# Fitting a nanobody to the strands of a cupin protein

A tyrosine stands out among the small and polar residues at this site, offering a broad aromatic face beside a methionine from another strand. The target is a cupin domain-containing protein from the Terrabacteria group, possibly shown as a single domain, and the binder is a nanobody. Nothing here has been assayed: all structures and effects on binding are a model's predictions.

Target sequence: MGHQVGQQQRLIETPTVRVTRWTLPSGHGTGRHRHEHDYVVVPMTGGTLNVIDASGESTTMQQVAGEPYAGSAGVEHDVVGADSSNVVFIEVELLMR

Starting nanobody: EVQLVESGGGLVQAGGFLRLSCELRGSTFSGYVMAWFRQAPGKEREFVAGMQGQTQYREFVKGRFTISRDNAKSTVYLQMSSLKPEDTAIYFCARLKNGLFSTSEGEFEYWGRGTQVTVSS

The two are predicted to dock like this:
Amino acid sequence: MGHQVGQQQRLIETPTVRVTRWTLPSGHGTGRHRHEHDYVVVPMTGGTLNVIDASGESTTMQQVAGEPYAGSAGVEHDVVGADSSNVVFIEVELLMR
Amino acid sequence: EVQLVESGGGLVQAGGFLRLSCELRGSTFSGYVMAWFRQAPGKEREFVAGMQGQTQYREFVKGRFTISRDNAKSTVYLQMSSLKPEDTAIYFCARLKNGLFSTSEGEFEYWGRGTQVTVSS
């Protein structure tokens, strides 16, 4: 599934933590990627995203501003904005071995 | 000992609605990933809906189901509406091994016994 890529901005990078802000207008996504590290997502705006996993299965996610969630190293997916407003969230990767 | 106890299943006509409940006993509820899976006869068990700080739904749900939780009651719910015959299945409540969200069946450690939902045409 093709789409335009949203904006990503690296905010912090240390030997143990990498922090990125994503801004996803409707129809714009992260692109298909596989996480190499455990991570936490902190929604800034909240909003609706479509998530396409490695098998091609789709889910719809509702983020809530200020309500974080965590994901595993090894997760492979493409995350696409599906809200009338830009969806903005912070992704914190835990680089510890 | 950790137990998940489902209730609320039953027989309903197409277009109807049901609310499934799942109470977690014997462990901390807050912060854990809770999910509903379903298994139709002859089919593999499949993810329906899950939540942590977010809610997430398999595409076939198409806005018809809502997952929610009440931390004070250690209970997760699945509100089901616009039910179709293809929704007929045993619905299972599950809790993930750790706090790292997944839709994969193999990542869930605790499972309820399931509650039957039958949708007649």

Numbering runs sequentially along each chain, without an antibody scheme. Initially, the binder's CDR2 loop lies along a target strand, with T55, Y57 and E59 making backbone hydrogen bonds to target Q62, T60 and S58, respectively. Binder Q52 and Q54 rest on the tyrosine, target Y69, while binder R58 forms a salt bridge with target E57. From CDR3, L100 and F101 meet the target around A70.

Every substitution is in the binder, and each candidate is built on and compared with the current lead, the best design so far.

## L96T

What happens when L96T puts a smaller, polar residue in CDR3? The candidate ranks better and becomes the current lead. Neither side chain keeps steady contact with the target, so any benefit is presumably indirect, perhaps in how the loop sits.

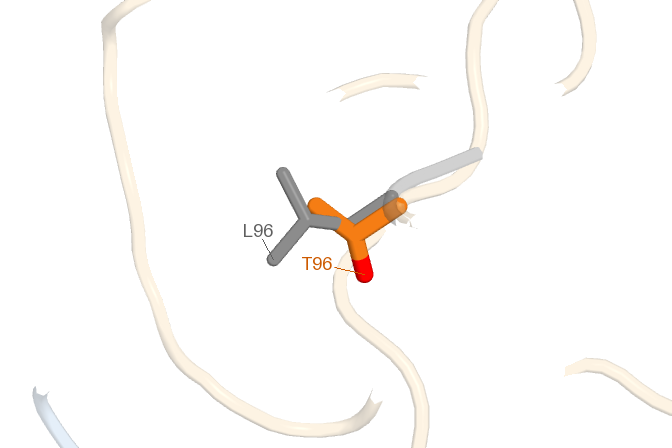
L96T has no target residue near enough to draw; close-ups show old side chains in gray, new ones in orange and target residues in blue. Throughout, dashed lines are the polar contacts of just the one model drawn; the text follows the consensus of the predictions, so the two can differ.

## G53A

How does CDR2 respond to the methyl group added by G53A? The modelled interaction gets much weaker. Glycine only grazes target V64, E67, P68 and Y69, whereas alanine presses on E67. Binder K62 gains contact with target T60, but binder Q52 loses its hydrogen bond to the target's A70 backbone. The turn may need glycine's compactness or backbone freedom.

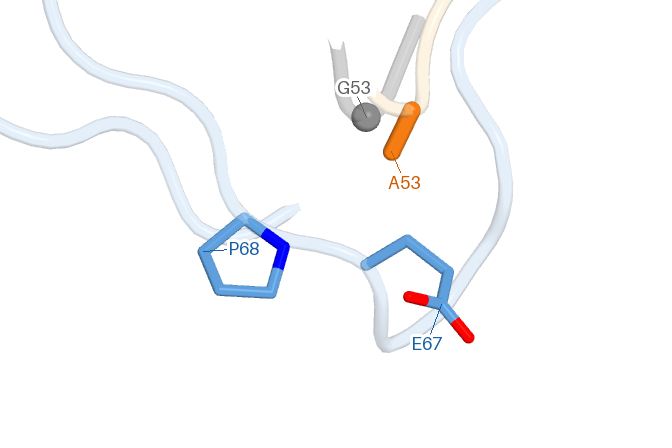
G53A with target E67 and P68.

## G99R

What does G99R do by placing a long, positive side chain in CDR3? It comes out behind in the prediction. Both residues merely brush target A70, so the contacts offer no explanation.

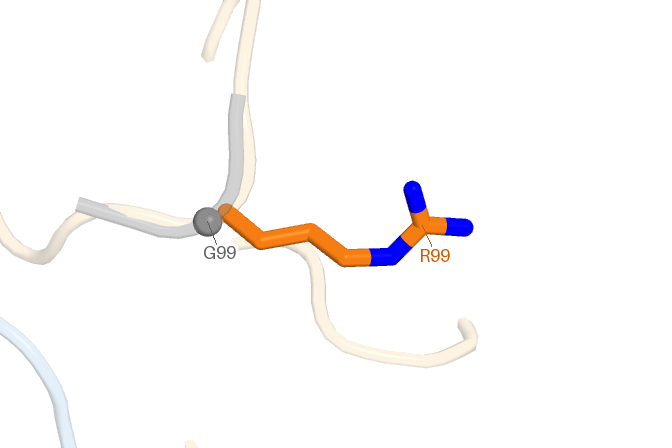
G99R, with no target residue close enough to show.

## Q56F

How does Q56F fare, trading a CDR2 amide for an aromatic ring? The calculation strongly disfavors it. Glutamine hydrogen-bonds to target T59 and lies against T59 and M61, while phenylalanine retains only M61. Binder Q52 also loses its bond to target A70, and binder L100 leaves target S72. The ring cannot replace the polar bond, and its bulk may unsettle the wider fit.

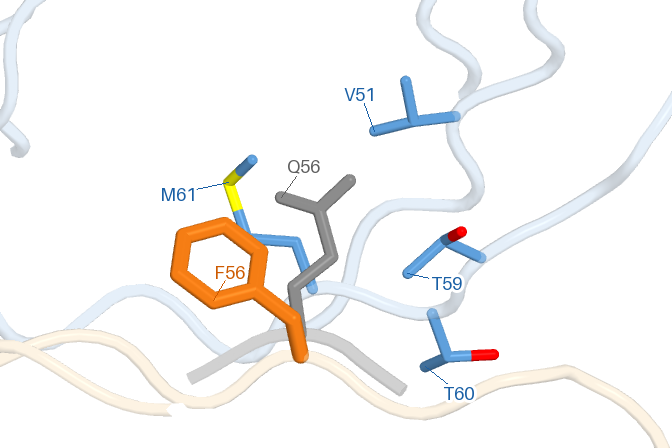
Q56F among target V51, T59, T60 and M61.

## Q52G, Q54I and L100F

What follows from combining Q52G and Q54I in CDR2 with L100F in CDR3? The candidate ranks about level, and the current lead stays. Glycine gives up the hydrogen bond to target A70 and most contact with Y69. Isoleucine keeps target M61 and Y69 and adds Q63, while phenylalanine extends leucine's coverage of target A70 and S72 to D38 and G71. Gains and losses may be cancelling.

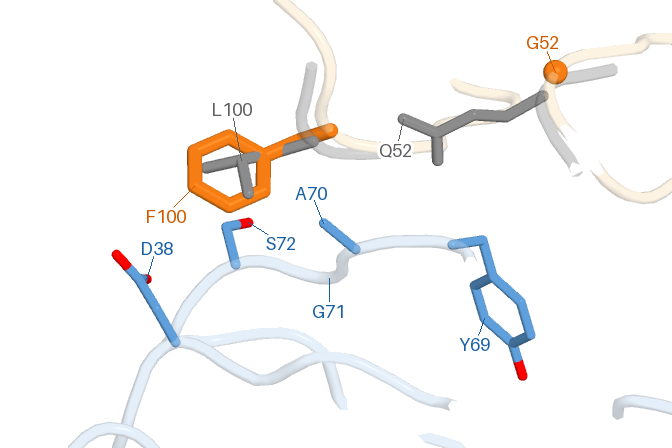
L100F and Q52G with target D38, Y69, A70, G71 and S72.

## G99S

What about a small polar side chain in CDR3, through G99S? It ranks far worse. Serine skims target A70 just as glycine does. Since small serine fares even worse than large arginine, bulk is an unlikely explanation; the loop may instead need a backbone shape that glycine adopts most easily.

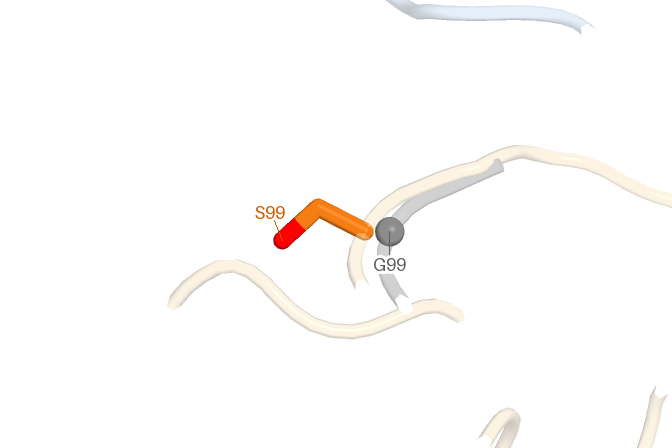
G99S, with no target residue within drawing range.

## T55Y, E59G and L100Y

Where do T55Y and E59G in CDR2, together with L100Y in CDR3, leave the design? They put it far behind in the prediction. Y100 gains a hydrogen bond to target D38, but the binder shifts. Y55 rests on target Y69 without threonine's backbone bond to Q62, and G59 lets go of target S58. Binder Q52 loses target Y69 and A70, and binder Q54 loses target M61. Disrupted strand pairing is a plausible cause, though no single substitution can be blamed.

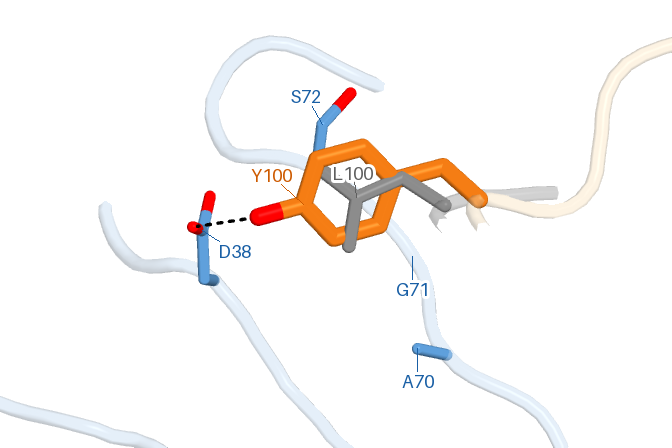
L100Y beside target D38, A70, G71 and S72.

## E59R

What is the effect of reversing a CDR2 charge with E59R? It is predicted to be harmless, with no clear gain, so glutamate stays. Arginine keeps both the backbone bond and the packing with target S58. A bond between backbones can survive a very different side chain.

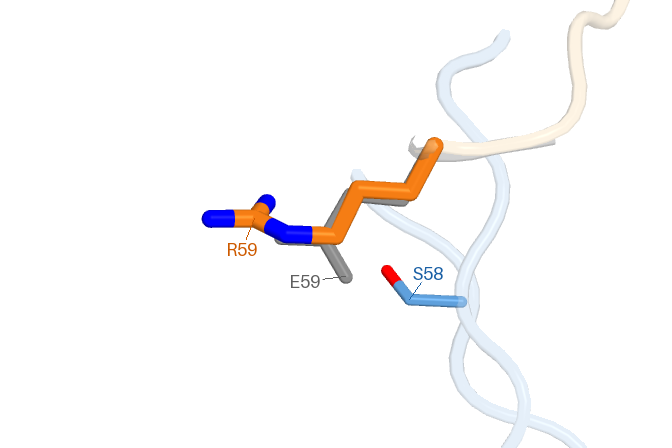
E59R next to target S58.

## Y57N

How does the binder take Y57N, which shrinks a CDR2 ring to an amide? It ranks far worse, and the model finds no reliable placement for it. Tyrosine's link to target T60 runs through the backbone, which asparagine could in principle supply. The ring may therefore support the binder's own structure, holding that backbone in position.

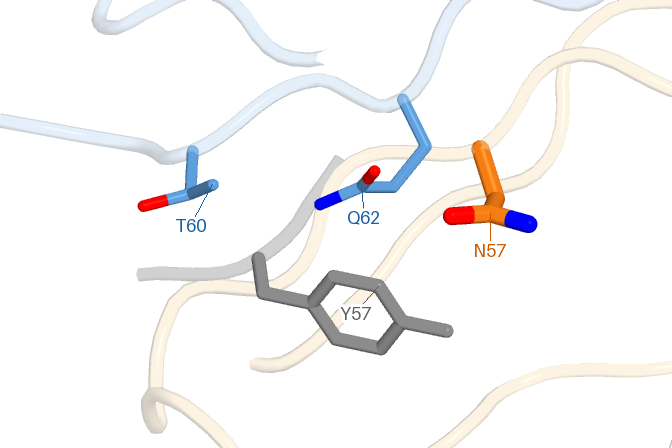
Y57N, overlaid on the earlier design's pose, with target T60 and Q62.

## V33A, Q54P and T96L

What comes of V33A in CDR1, Q54P in CDR2 and the CDR3 reversal T96L? The modelled interaction weakens sharply. Positions 33 and 96 remain away from the target, and proline keeps glutamine's contacts with target M61 and Y69. Binder R58 even adds packing on target E57, and binder F101 on target M61 and Y69. These contacts do not explain the drop; proline's rigid backbone and the loss of T96 are both suspects.

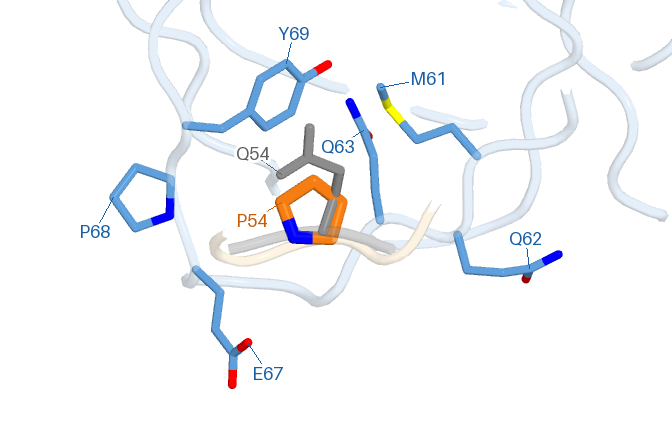
Q54P near target M61, Q62, Q63, E67, P68 and Y69.

## L100F, E105S and E107D

How do L100F, E105S and E107D work together in CDR3? The calculation favors them, and all three pass into the current lead. Phenylalanine keeps target A70 and S72 and again reaches D38 and G71, as a flat ring suits a surface of small residues. Positions 105 and 107 have no lasting target contact before or after. The ring is the visible change, but the credit belongs to the set.

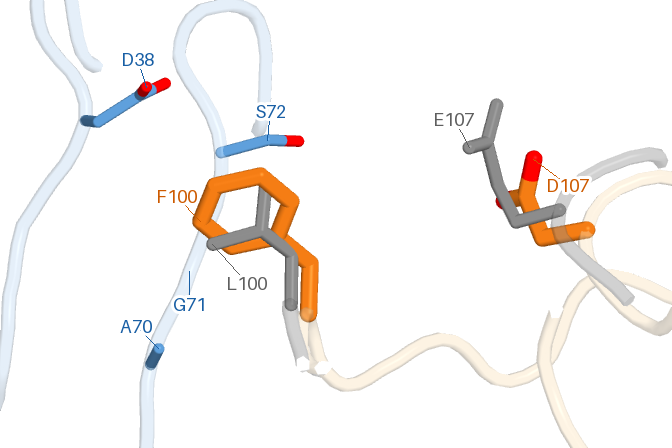
L100F and E107D, with target D38, A70, G71 and S72.

## G53M, Q54V and F100Y

What results when G53M and Q54V in CDR2 accompany F100Y in CDR3? The candidate is heavily disfavored by the calculation. Valine adds target Q63 to its contacts, and tyrosine adds a hydrogen bond to target D38. Methionine, however, leans on target E67, and binder Q52 loses both target Y69 and A70. The resemblance to G53A points toward position 53, without isolating it.

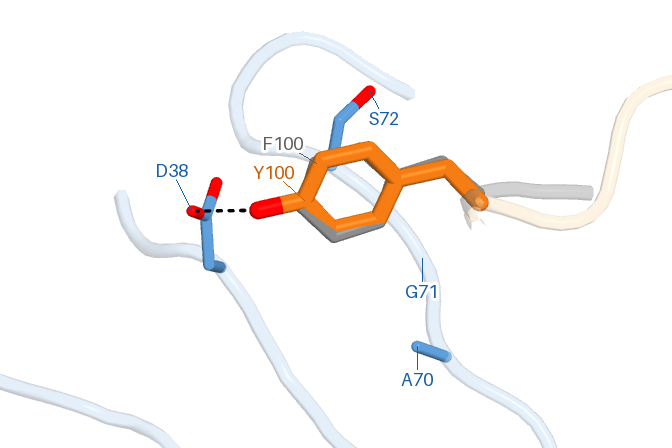
F100Y against target D38, A70, G71 and S72.

## T55W

What does the large indole of T55W do in CDR2? It is predicted to be very harmful. Tryptophan settles on target M61 and Y69, but threonine's backbone bond to target Q62 disappears. Binder Q56 loses target T59, and binder Q52 its bond to target A70. Compact, branched threonine favors a strand shape and probably fits here better than a large ring.

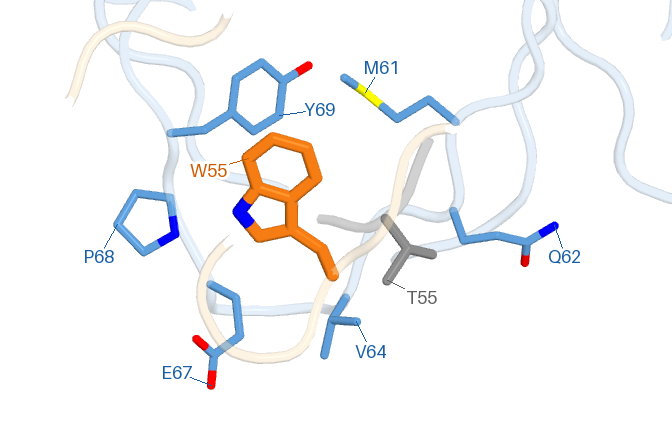
T55W with target M61, Q62, V64, E67, P68 and Y69.

## V33A

How does V33A in CDR1 perform alone? It comes out ahead in the prediction and joins the current lead. Neither residue has steady target contact, yet binder G53 gains a backbone bond to target P68, and binder N98 a hydrogen bond to target S72. Trimming valine may let both loops settle. The earlier setback involving V33A thus probably came from its companions.

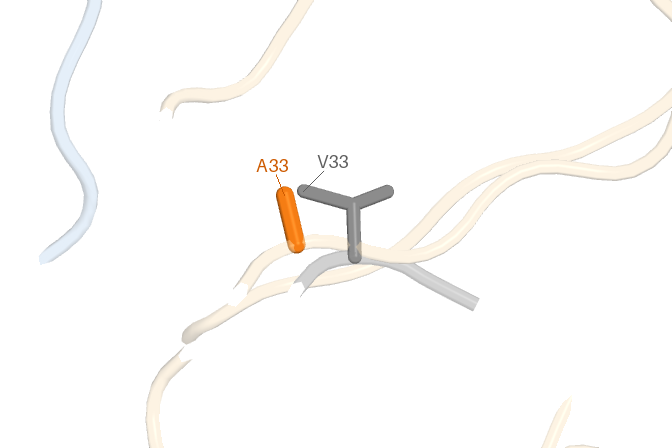
V33A, with no target residue near enough to appear.

## F101L

What changes when F101L replaces a CDR3 ring with a branched chain? The modelled interaction gets weaker. Leucine loses phenylalanine's backbone bond to target A70. The bonds just gained by binder G53 and N98 vanish too, as does contact between binder framework residue F47 and target T59. The ring seems to brace the surrounding loops.

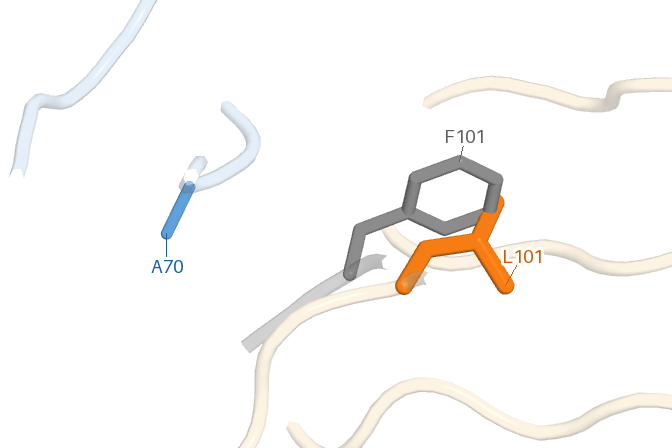
F101L beside target A70.

## Q56I

How does a nonpolar, branched residue fare in CDR2, with Q56I? It ranks worse. Isoleucine still touches target T59 and M61 but cannot hydrogen-bond to T59. Binder F47 also loses that threonine, and the bonds from binder E59 to target S58 and binder N98 to target S72 disappear. Together with Q56F, this suggests that packing cannot stand in for the amide.

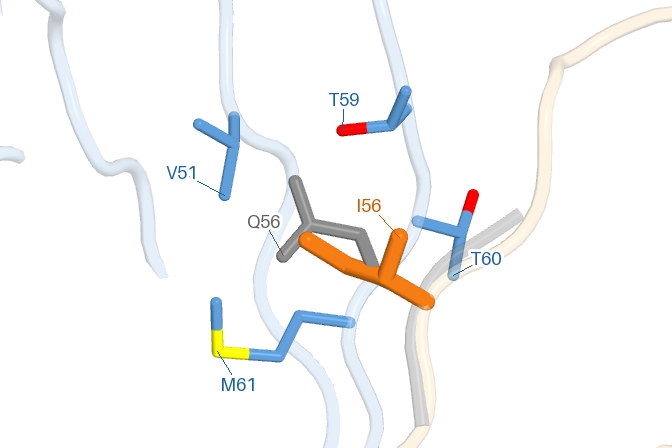
Q56I among target V51, T59, T60 and M61.

## E59Q

What does removing a CDR2 charge through E59Q do? The predicted interaction is essentially unchanged, and the current lead stays. Glutamine preserves the backbone bond and packing with target S58. With negative, positive and neutral residues all comparable, charge appears to matter little here.

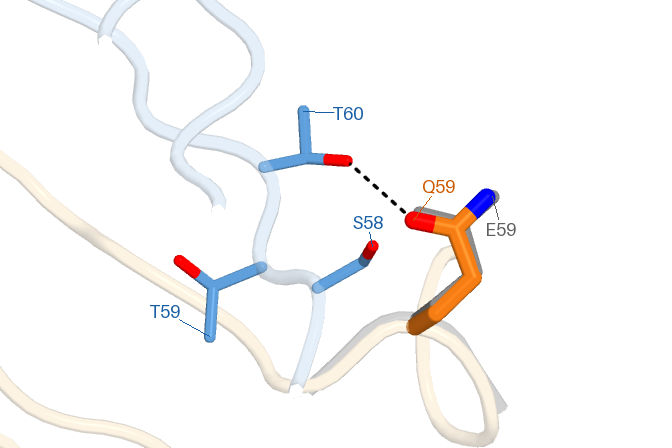
E59Q along target S58, T59 and T60.

## Q54L, T55Y and F100W

Where does the design land with Q54L and T55Y in CDR2 and F100W in CDR3? It falls well behind in the prediction. Leucine keeps target M61 and Y69, and this time Y55 retains the backbone bond to target Q62 while touching V64. Tryptophan loses target A70, and binder G53 and N98 lose their bonds to target P68 and S72. Either enlarged side chain could be displacing the loops.

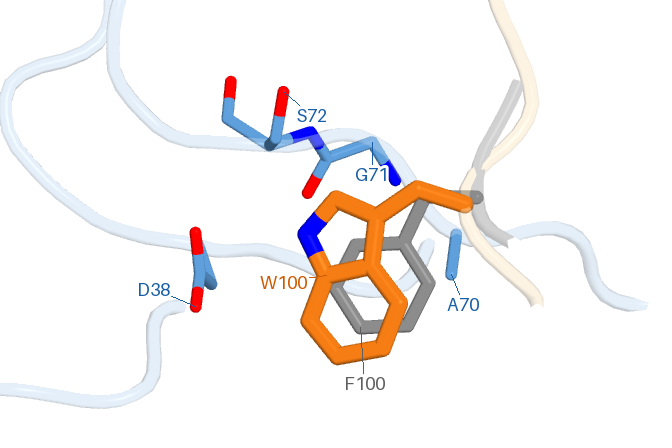
F100W with target D38, A70, G71 and S72.

## Q56K, R58Y and N98Y

What is the combined effect of Q56K and R58Y in CDR2 and N98Y in CDR3? The candidate ranks much worse and has no dependable modelled position. The replaced side chains supply hydrogen bonds to target T59 and S72 and the salt bridge to target E57. Changing them all may remove too much polar anchoring, but their shares cannot be separated.

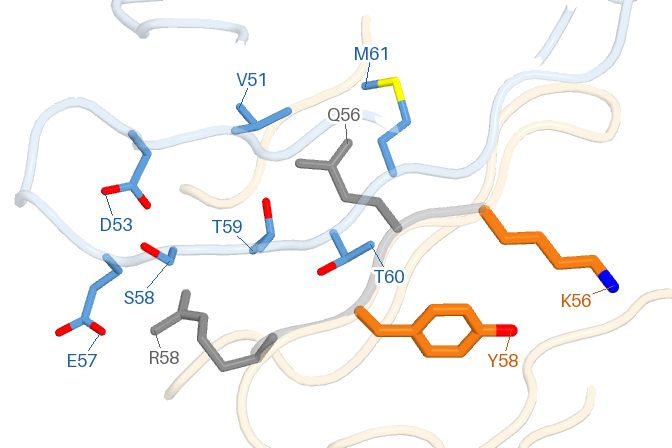
Q56K and R58Y, superimposed on the earlier design's pose, near target V51, D53 and E57 through M61.

## The resulting design

The best design carries V33A, L96T, L100F, E105S and E107D. It ranks far better than the start in the prediction, with a confidently modelled interface.

Final nanobody: EVQLVESGGGLVQAGGFLRLSCELRGSTFSGYAMAWFRQAPGKEREFVAGMQGQTQYREFVKGRFTISRDNAKSTVYLQMSSLKPEDTAIYFCARTKNGFFSTSSGDFEYWGRGTQVTVSS

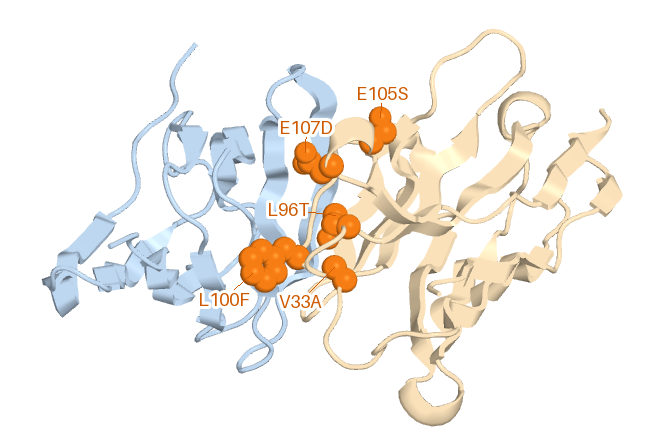
The final complex, with the target pale blue, the binder pale orange and side chains that differ from the start as orange spheres.

## What this target wants

The predictions favor a CDR2 that pairs with the target's S58 to Q62 strand through the backbones of binder positions 55, 57 and 59. They prefer compact threonine at 55 and the tyrosine ring at 57, while 59 accepts glutamate, glutamine or arginine. Binder Q56 offers an amide to target T59, and binder R58 complements target E57, although that arginine is never changed alone. Binder Q52 and Q54 cover target Y69, with less evidence that these exact side chains are needed.

In CDR3, the calculation favors F101, whose backbone meets target A70, and, as part of a combination, F100 across target D38 and A70 to S72. Binder N98 adds a polar link to target S72. Behind the interface, smaller residues are preferred: alanine at binder position 33 and threonine at 96.

The predictions argue against replacing binder G53 or G99, putting large rings at 55, making 56 nonpolar, or removing the rings at 57 and 101. Tyrosine and tryptophan at 100 appear only in disfavored combinations. A new contact counts for little in these models when the surrounding hydrogen bonds are lost.